# Recognizing a helical face of toxin ParE1/3/4 with a nanobody

A surface that mixes exposed hydrocarbon with charges of both signs poses a double problem. A binder must cover the nonpolar side chains while leaving each nearby charge either a partner or access to water. The toxin ParE1/3/4 from Bacillota presented such a surface to a nanobody of 113 residues. All structures and binding effects described here were predicted by computation, and none was measured.

Target sequence: MSGHKVVYSEQAEKDLREIYEYIALTLLEPDIAKGQARRIMDAVVKLHHMPLRHQLYEKEPWRSKGLRVLPVDNYLVFYLPVEKQKTVAVVRIMYGGRNVEEQLLRTDTDK

Starting nanobody: QVQLQESGGGLVQPGGSLRLSCAASGTIDSGFWMGWYRQAPGKERELVASIIDDGFIRYAESVEGRFTISRDNVKNTLYLQMNSLKPEDTAMYYCRDLGTNSWGQGTQVTVSS

Predicted starting complex, target first:
């Protein structure tokens, strides 16, 4: 059974790197940083299978664009399934506290 | 603190192969997210390949299919197998540990007739 190819956008890779570097280099917790990055990446790779199973993001314009949300611990992985290409594009990875909508407003999902 | 030492560079003909090594010393728990970068004269340093943990791998488009990153966690060593080398691959190659933002001193790779 072929599944979807899962790819990270340039911004999503930057998001993951910044999460990792913040925990490792600012909080000085490299083991925690390692565990957090690993759990996010493990959850993302599973999106190759049934990527439409997670909830749509509730607010426009992202809901109409098909943006979906995968929660991992206190983080949210935002992704777009592209069925014609059998691809899942990870668009953003961010802490699930305040400012999620504000950060999404700065994201160019057309690229 | 992590200290990184690259080796394996040299002069090679187009189409040839080299294997770079990066020995890491210091904290044994580091090395989760590591990468190879390169800098040609007059150019910005660029990512060549990175590896996260035990196999989450990314390559620059210009080297995909020709280079293979790997590591040996027992020897605490990161490798870059470079095949089908081109003159455009000529650069100083650096090893980096992202978790400590540590860099090695570099090893020169020159691809020339």
């Amino acid at each position: 059974m072929s599944g979807h190819k899962v790819v990270y956008s340039e911004q999503a890779e930057k998001d993951l790197r910044e999460i990792y570097e913040y925990i490792a280099l600012t909080l000085l917790e490299p083991d925690i940083a390692k565990g957090q990055a690993r759990r996010i990446m493990d959850a993302v790779v599973k999106l190759h299978h049934m990527p439409l199973r997670h909830q749509l993001y509730e607010k426009e314009p992202w809901r109409s664009k098909g943006l979906r949300v995968l929660p991992v611990d206190n983080y949210l992985v935002f992704y777009l399934p592209v069925e014609k290409q059998k691809t899942v594009a990870v668009v953003r990875i961010m802490y699930g506290g305040r400012n999620v909508e504000e950060q999404l407003l700065r994201t160019d999902t057309d690229k | 603190q992590v200290q990184l030492q690259e080796s394996g560079g040299g002069l090679v003909q187009p189409g040839g192969s080299l294997r770079l090594s990066c020995a890491a010393s210091g904290t044994i728990d580091s090395g989760f997210w590591m990468g190879w970068y390169r800098q040609a004269p007059g150019k910005e340093r660029e990512l060549v390949a990175s590896i996260i943990d035990d196999g989450f791998i990314r390559y620059a488009e210009s080297v995909e299919g020709r280079f293979t990153i790997s590591r040996d966690n027992v020897k605490n060593t990161l490798y870059l197998q470079m095949n089908s080398l081109k003159p455009e691959d000529t650069a100083m190659y650096y090893c980096r540990d992202l978790g400590t933002n540590s860099w090695g001193q570099g090893t020169q790779v020159t691809v020339s007739s």

Residues are numbered sequentially along each chain, not by an antibody convention. The site was mostly helical, with target E13, L16, R17, Y20, E21, A24 and L25 along one stretch and P30, K34, A37, R38 and M41 along another. A strand supplied target Y8.

All three binding loops of the starting nanobody took part. In CDR1, F32 and W33 both lay against target Y20. In CDR2, I52 and F56 covered target M41, D53 and D54 paired with target R38, and R58 paired with target E13. CDR3 reached target R17, E21 and L25. Each candidate was made from the best design so far, called the working design, and compared with it. Edits always refer to the nanobody.

## The loops around target Y20, K34 and M41

The candidate carrying W33F and G99P was predicted to lose much of its affinity for the target. W33 had packed against target L16, R17 and Y20, while G99 in CDR3 had grazed target Y20, A24 and L25. A smaller ring could cover less of that helix, and proline could distort the loop, but no reliable pose emerged and the two effects could not be separated.

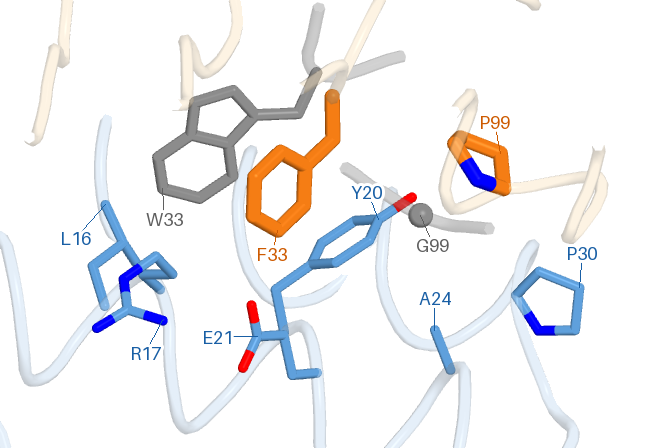
W33F and G99P are shown near target L16, R17, Y20, E21, A24 and P30, with old side chains in gray, new ones in orange and target residues in blue. Only one of the repeated predictions is pictured each time, with dashes for its possible hydrogen bonds; the discussion ignores those that don't recur across predictions.

With S30D in place, modelled binding was far weaker than for the working design. S30 in CDR1 had made no lasting contact with the target, and the candidate could not be placed with confidence, so the contacts left the loss unexplained.

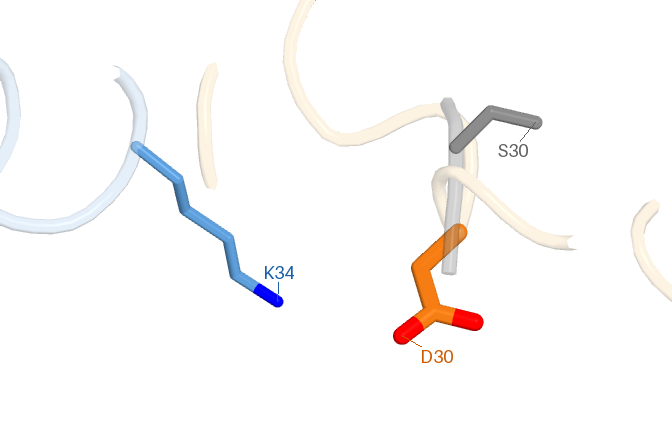
S30D is shown near target K34, with the candidate laid onto the earlier design's pose.

The reading for F56I was a probable large loss in predicted affinity. The ring of F56 had rested on target M41, and methionine often packs well against aromatic faces. Isoleucine may have fitted less well in this setting, though there was no dependable pose to examine. The starting sequence remained the working design.

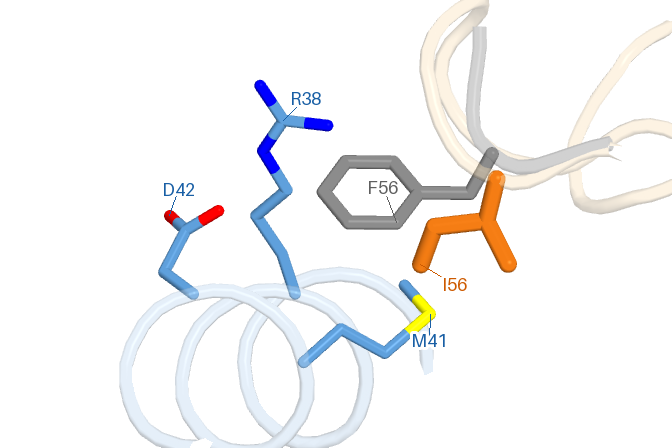
F56I is overlaid on the earlier design's pose beside target R38, M41 and D42.

When S30D and L98V were tried together, binding rose, according to the model. The new D30 formed a salt bridge with target K34. In CDR3, L98 had leaned on target R17, whereas the shorter V98 lay against target Y20 and E21. The gain came even though binder R58 lost its salt bridge to target E13 and binder R96 approached the like charge of target R17.

Since S30D alone had fared badly, the valine may have allowed a fit in which the aspartate could reach its partner, although L98V was never tried by itself. Both edits entered the working design.

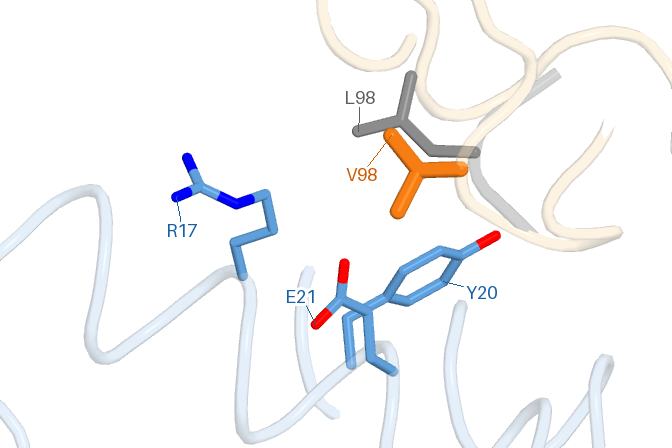
L98V is shown with target R17, Y20 and E21.

The model returned severely impaired binding for G99A. The glycine had only brushed target Y20, A24 and L25, yet one added methyl group left no credible pose. The loop may have needed either the small size of glycine or the backbone angles that it adopts so readily.

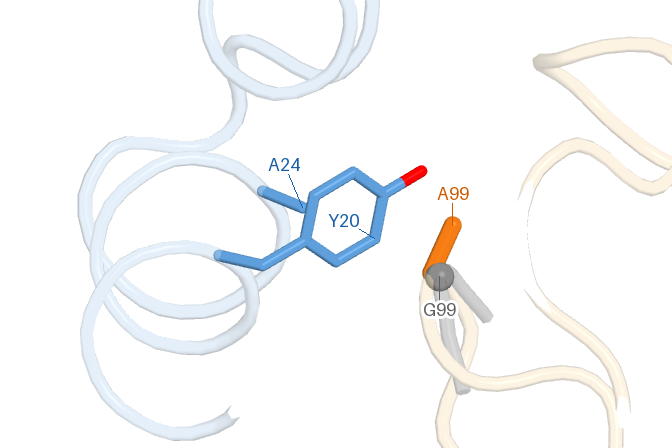
G99A is shown beside target Y20 and A24.

## The aromatic contacts and their borders

F32G was evaluated for its effect on binding, and the prediction was strongly unfavorable. F32 had spanned both helical stretches, touching target Y20, K34, A37 and R38, while glycine kept only faint contact with Y20 and K34. Binder W33 gained a backbone hydrogen bond to target Y20 and binder R58 regained its salt bridge with target E13, but these apparently could not replace the packing of the ring.

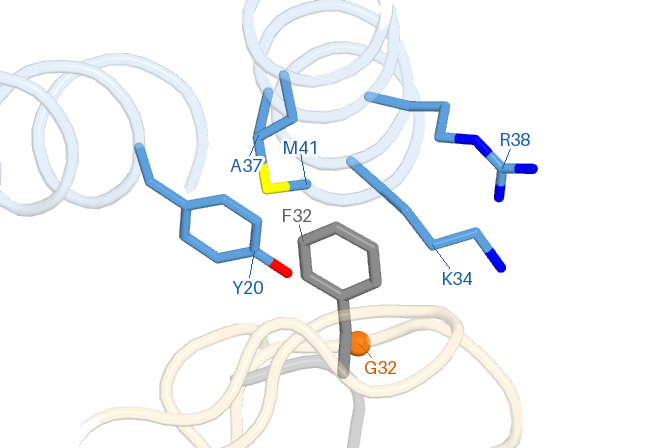
F32G is shown among target Y20, K34, A37, R38 and M41.

The W33I candidate was expected from the calculation to lose affinity. Of the tryptophan's partners, target L16, R17 and Y20, isoleucine retained only Y20, and the pose shifted. Binder S50 and I52 reached target R17 and binder F56 reached target L16, but R96 lost its salt bridge with target E21 and R58 left target E13. A compact aliphatic group seemed to cover this helix less well than a broad ring.

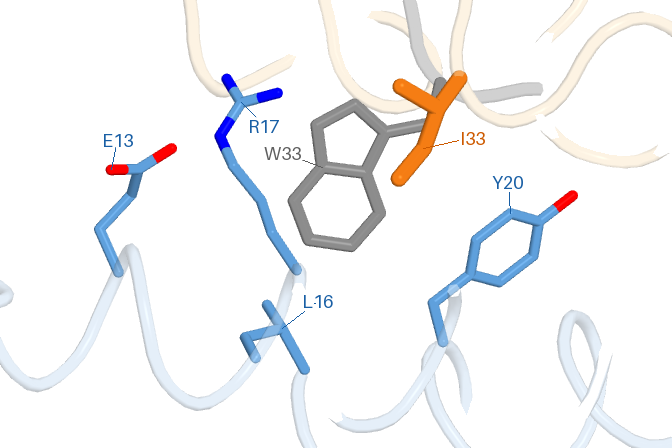
W33I is shown with target E13, L16, R17 and Y20.

With F56V and N101Q in place, computed binding was weaker than for the working design. F56 by then touched both target Y8 and M41, and valine reached only M41. In CDR3, Q101 lay on target L25 just as asparagine had, and binder W33 added a contact with target E13. Losing Y8 was a plausible cause, although neither edit was tested alone.

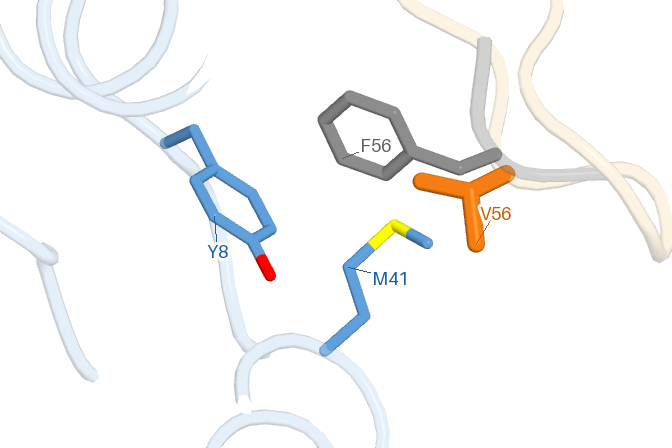
F56V is shown beside target Y8 and M41.

For F32L with V98P, the prediction pointed to a probable steep loss in affinity. F32 had packed against target Y20, K34, A37 and R38, and V98 against target Y20 and E21, but the candidate had no trustworthy pose. Leucine lacks a flat aromatic face, and proline restricts the backbone and removes its amide hydrogen, so either edit could have been responsible.

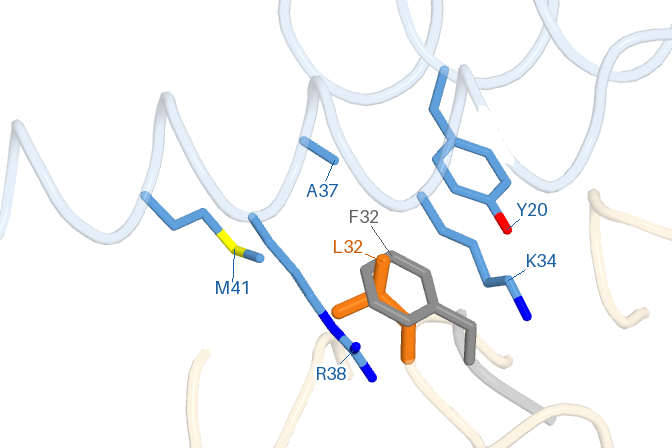
F32L is shown among target Y20, K34, A37, R38 and M41.

D29E and G99I were tried together, and modelled binding dropped sharply. In the working design, D29 of CDR1 had hydrogen-bonded to target Y20 and met target K34 through packing and a backbone hydrogen bond. A longer acid might have upset that geometry, and isoleucine might have crowded the place where G99 skimmed target Y20, A24 and L25. No reliable pose was available to distinguish these possibilities.

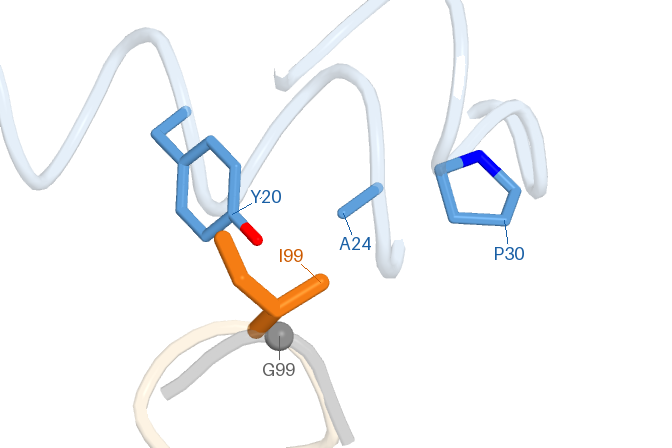
G99I is laid onto the earlier design's pose near target Y20, A24 and P30.

The model's output for V98N was greatly impaired binding. Valine had offered a small nonpolar surface to target Y20 and E21. Asparagine is similar in size, but its amide is costly to remove from water without new hydrogen bonds. That explanation remained an inference, since the candidate could not be confidently positioned.

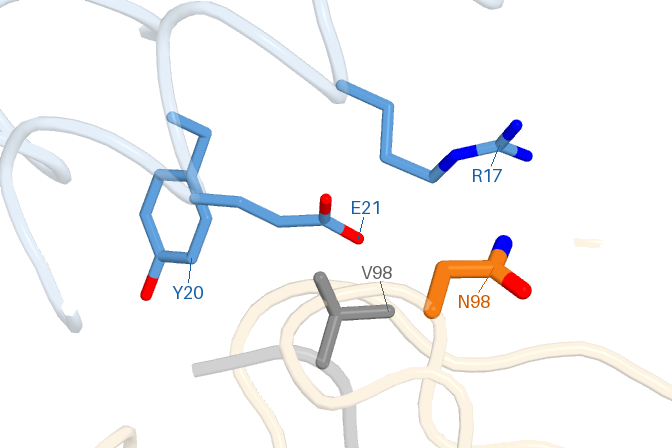
V98N is shown with target R17, Y20 and E21.

W33Y and I56, introduced by the edit F56I, were evaluated as a pair, and the predicted effect on binding was favorable. Y33 gave up target L16, kept R17 and Y20, and both packed against and hydrogen-bonded to target E21. Tyrosine suits such a boundary, offering a ring to the nonpolar surface and a hydroxyl to the carboxylate. I56 kept target Y8 and M41 and added E13.

The pose shifted, and binder R96 lost both its salt bridge with target E21 and its proximity to target R17. Binder R58 moved from target E13 to R17, bringing two positive charges together. F56I had fared badly in the starting design, so its effect probably depended on context, and neither edit could take sole credit. Both were carried into the working design.

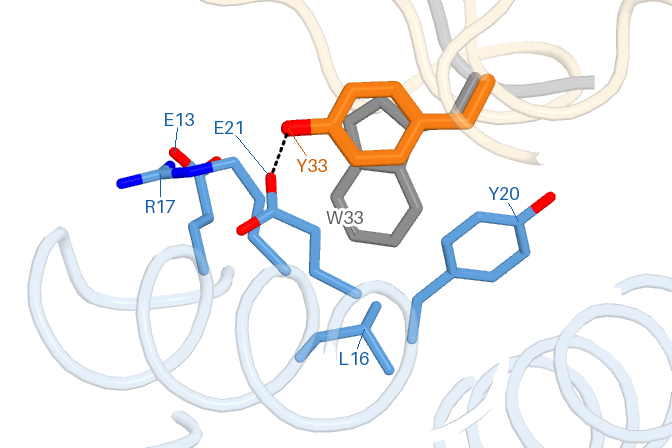
W33Y is shown with target E13, L16, R17, Y20 and E21.

## The charged rim at target R38, R17 and E21

The candidate with D53G and G99S was predicted to lose a great deal of affinity. D53 had formed a salt bridge with target R38, whereas glycine there only grazed target M41. S99 made a hydrogen bond to target Y20 in place of light contacts with target Y20, A24, L25 and P30. The missing charge pair, the loss of glycine at 99, or both could have outweighed that bond.

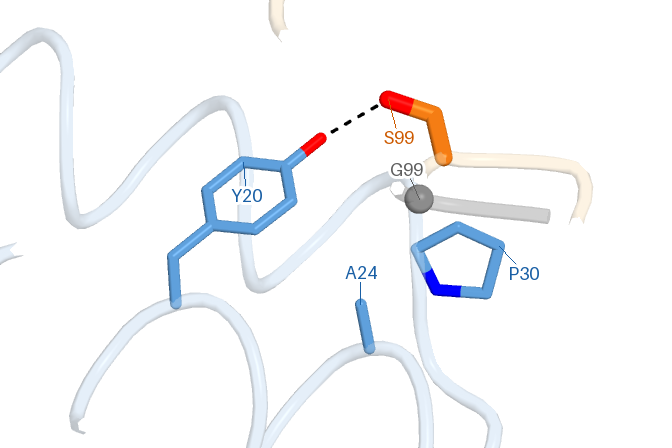
G99S is shown near target Y20, A24 and P30.

With R58Q in place, predicted binding was stronger than for the working design. R58 had lain against target R17 despite their like charges. Glutamine preserved the packing and added a hydrogen bond to R17, so this single edit appeared to exchange a repulsion for an attraction. It joined the working design.

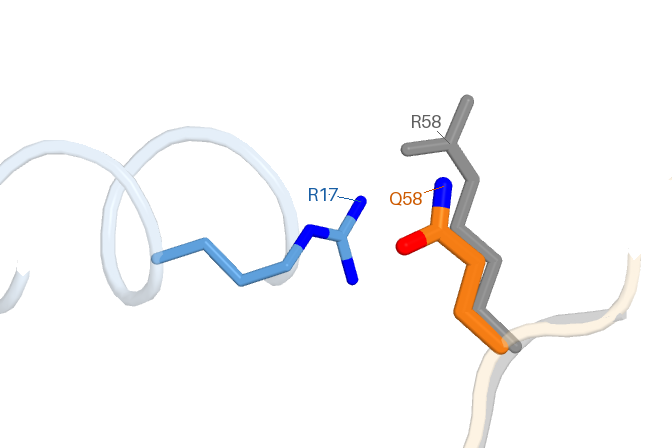
R58Q is shown beside target R17.

The reading for V98K was a probable large loss in computed affinity. In the shifted pose, V98 had only lightly touched target Y20, E21 and L25. Lysine formed a salt bridge with E21, and binder N101 packed against target L25. The new ion pair may not have repaid the cost of stripping water from the lysine and restraining its long side chain.

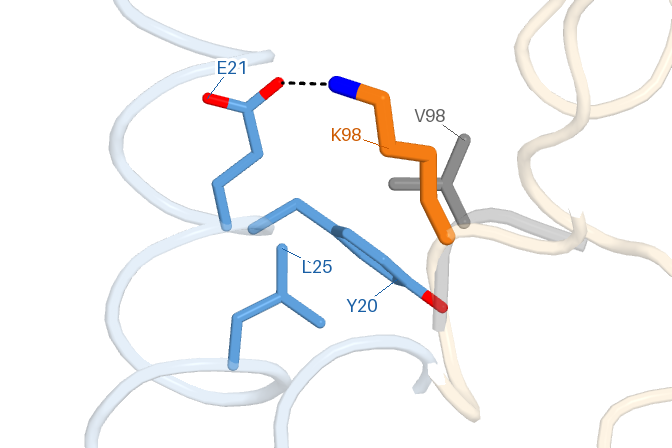
V98K is shown with target Y20, E21 and L25.

## The surface between target Y20 and K34

When D30E and V98Y were tried together, binding fell steeply in the model. E30 kept the negative charge of aspartate but lost the salt bridge with target K34, suggesting that reach mattered as well as charge. Y98, for all its bulk, touched target Y20, E21 and L25 as lightly as valine had. Binder Q58 also lost its hydrogen bond to target R17, and the damage could not be assigned to one edit.

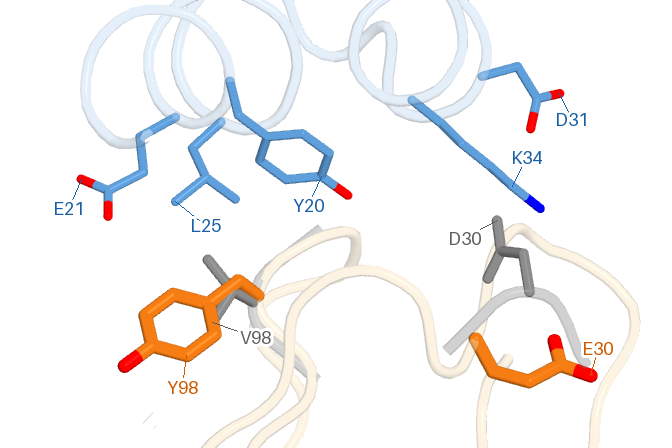
V98Y and D30E are shown with target Y20, E21, L25, D31 and K34.

The model returned impaired binding for F32Q with I56F. Glutamine merely brushed target Y20 and K34, where the ring had packed against both as well as A37 and R38. F56 kept target Y8 and E13 but exchanged M41 for L16 and R17. The salt bridge to target K34 passed from binder D30 to D29, and binder G31 and I52 gained contacts with target Y20. The result agreed with a need for the ring at 32, though I56F may have contributed.

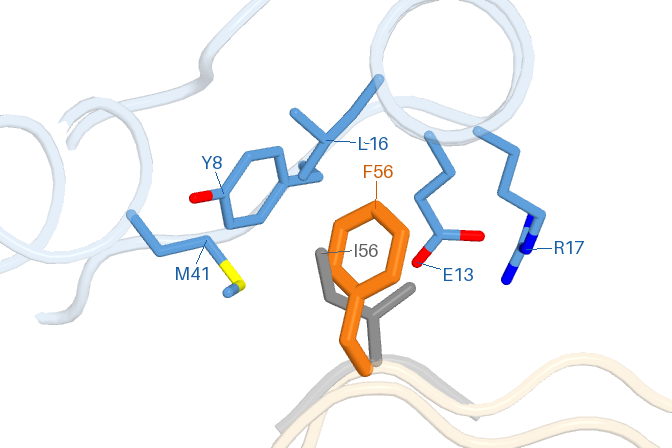
I56F is shown among target Y8, E13, L16, R17 and M41.

G99H was evaluated for its effect on binding, and the computed verdict was strongly unfavorable. Where glycine had skimmed the surface, histidine hydrogen-bonded to target Y20 and D31 and packed against target P30, D31 and K34. Binder N101 also settled on target L25. These added contacts did not explain the loss, which may instead have reflected strain in a loop deprived of its glycine.

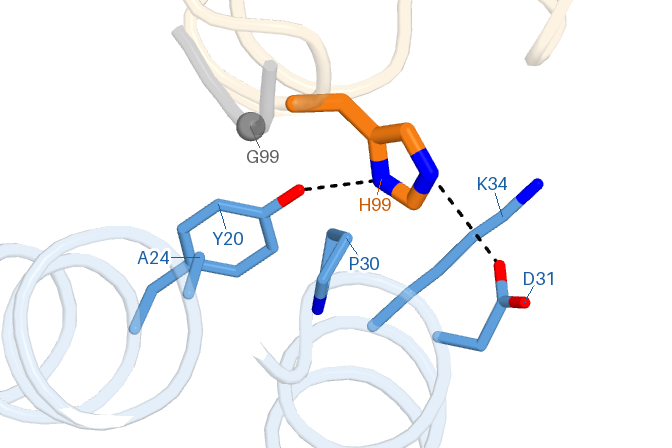
G99H is shown with target Y20, A24, P30, D31 and K34.

## The interface as a whole

The best design overall carried S30D, W33Y, F56I, R58Q and L98V. It was predicted to bind far better than the starting nanobody, with moderate confidence in the modelled interface.

Final nanobody: QVQLQESGGGLVQPGGSLRLSCAASGTIDDGFYMGWYRQAPGKERELVASIIDDGIIQYAESVEGRFTISRDNVKNTLYLQMNSLKPEDTAMYYCRDVGTNSWGQGTQVTVSS

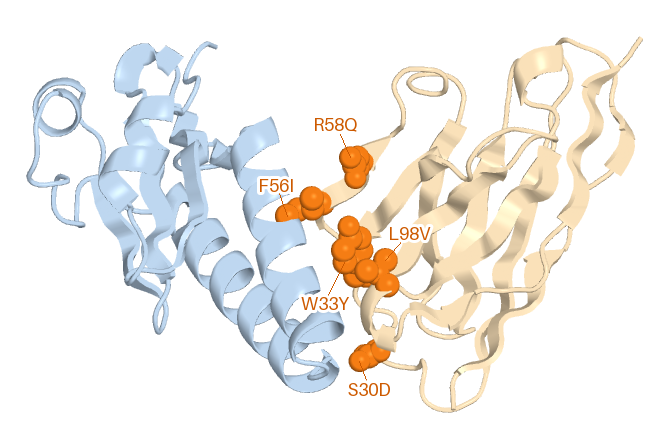
The whole final complex is shown with the target in pale blue, the binder in pale orange and the side chains that differ from the start as orange spheres.

The predictions favored an aromatic center in CDR1, with phenylalanine at 32 spanning target Y20, K34, A37 and R38, and tyrosine at 33 covering target R17 and Y20 while hydrogen-bonding to E21. Beside it, they favored nonpolar side chains at 52 and 56 over target M41, with I56 also reaching target Y8, although that isoleucine succeeded only alongside Y33. Around the rim, the preferred design met the target's positive charges with acids or a neutral amide: D30 for target K34, D53 for target R38 and Q58 for target R17. In CDR3, it had a small nonpolar valine at 98 and glycine at 99.

The predictions disfavored removing the ring at 32 or 33, leaving an arginine against target R17, and placing a polar or charged side chain at 98. Every candidate that replaced G99 fared far worse, even when it gained hydrogen bonds. Added contacts were thus no guarantee of better predicted binding, and an edit that failed alone could still belong in a better design once other positions had changed.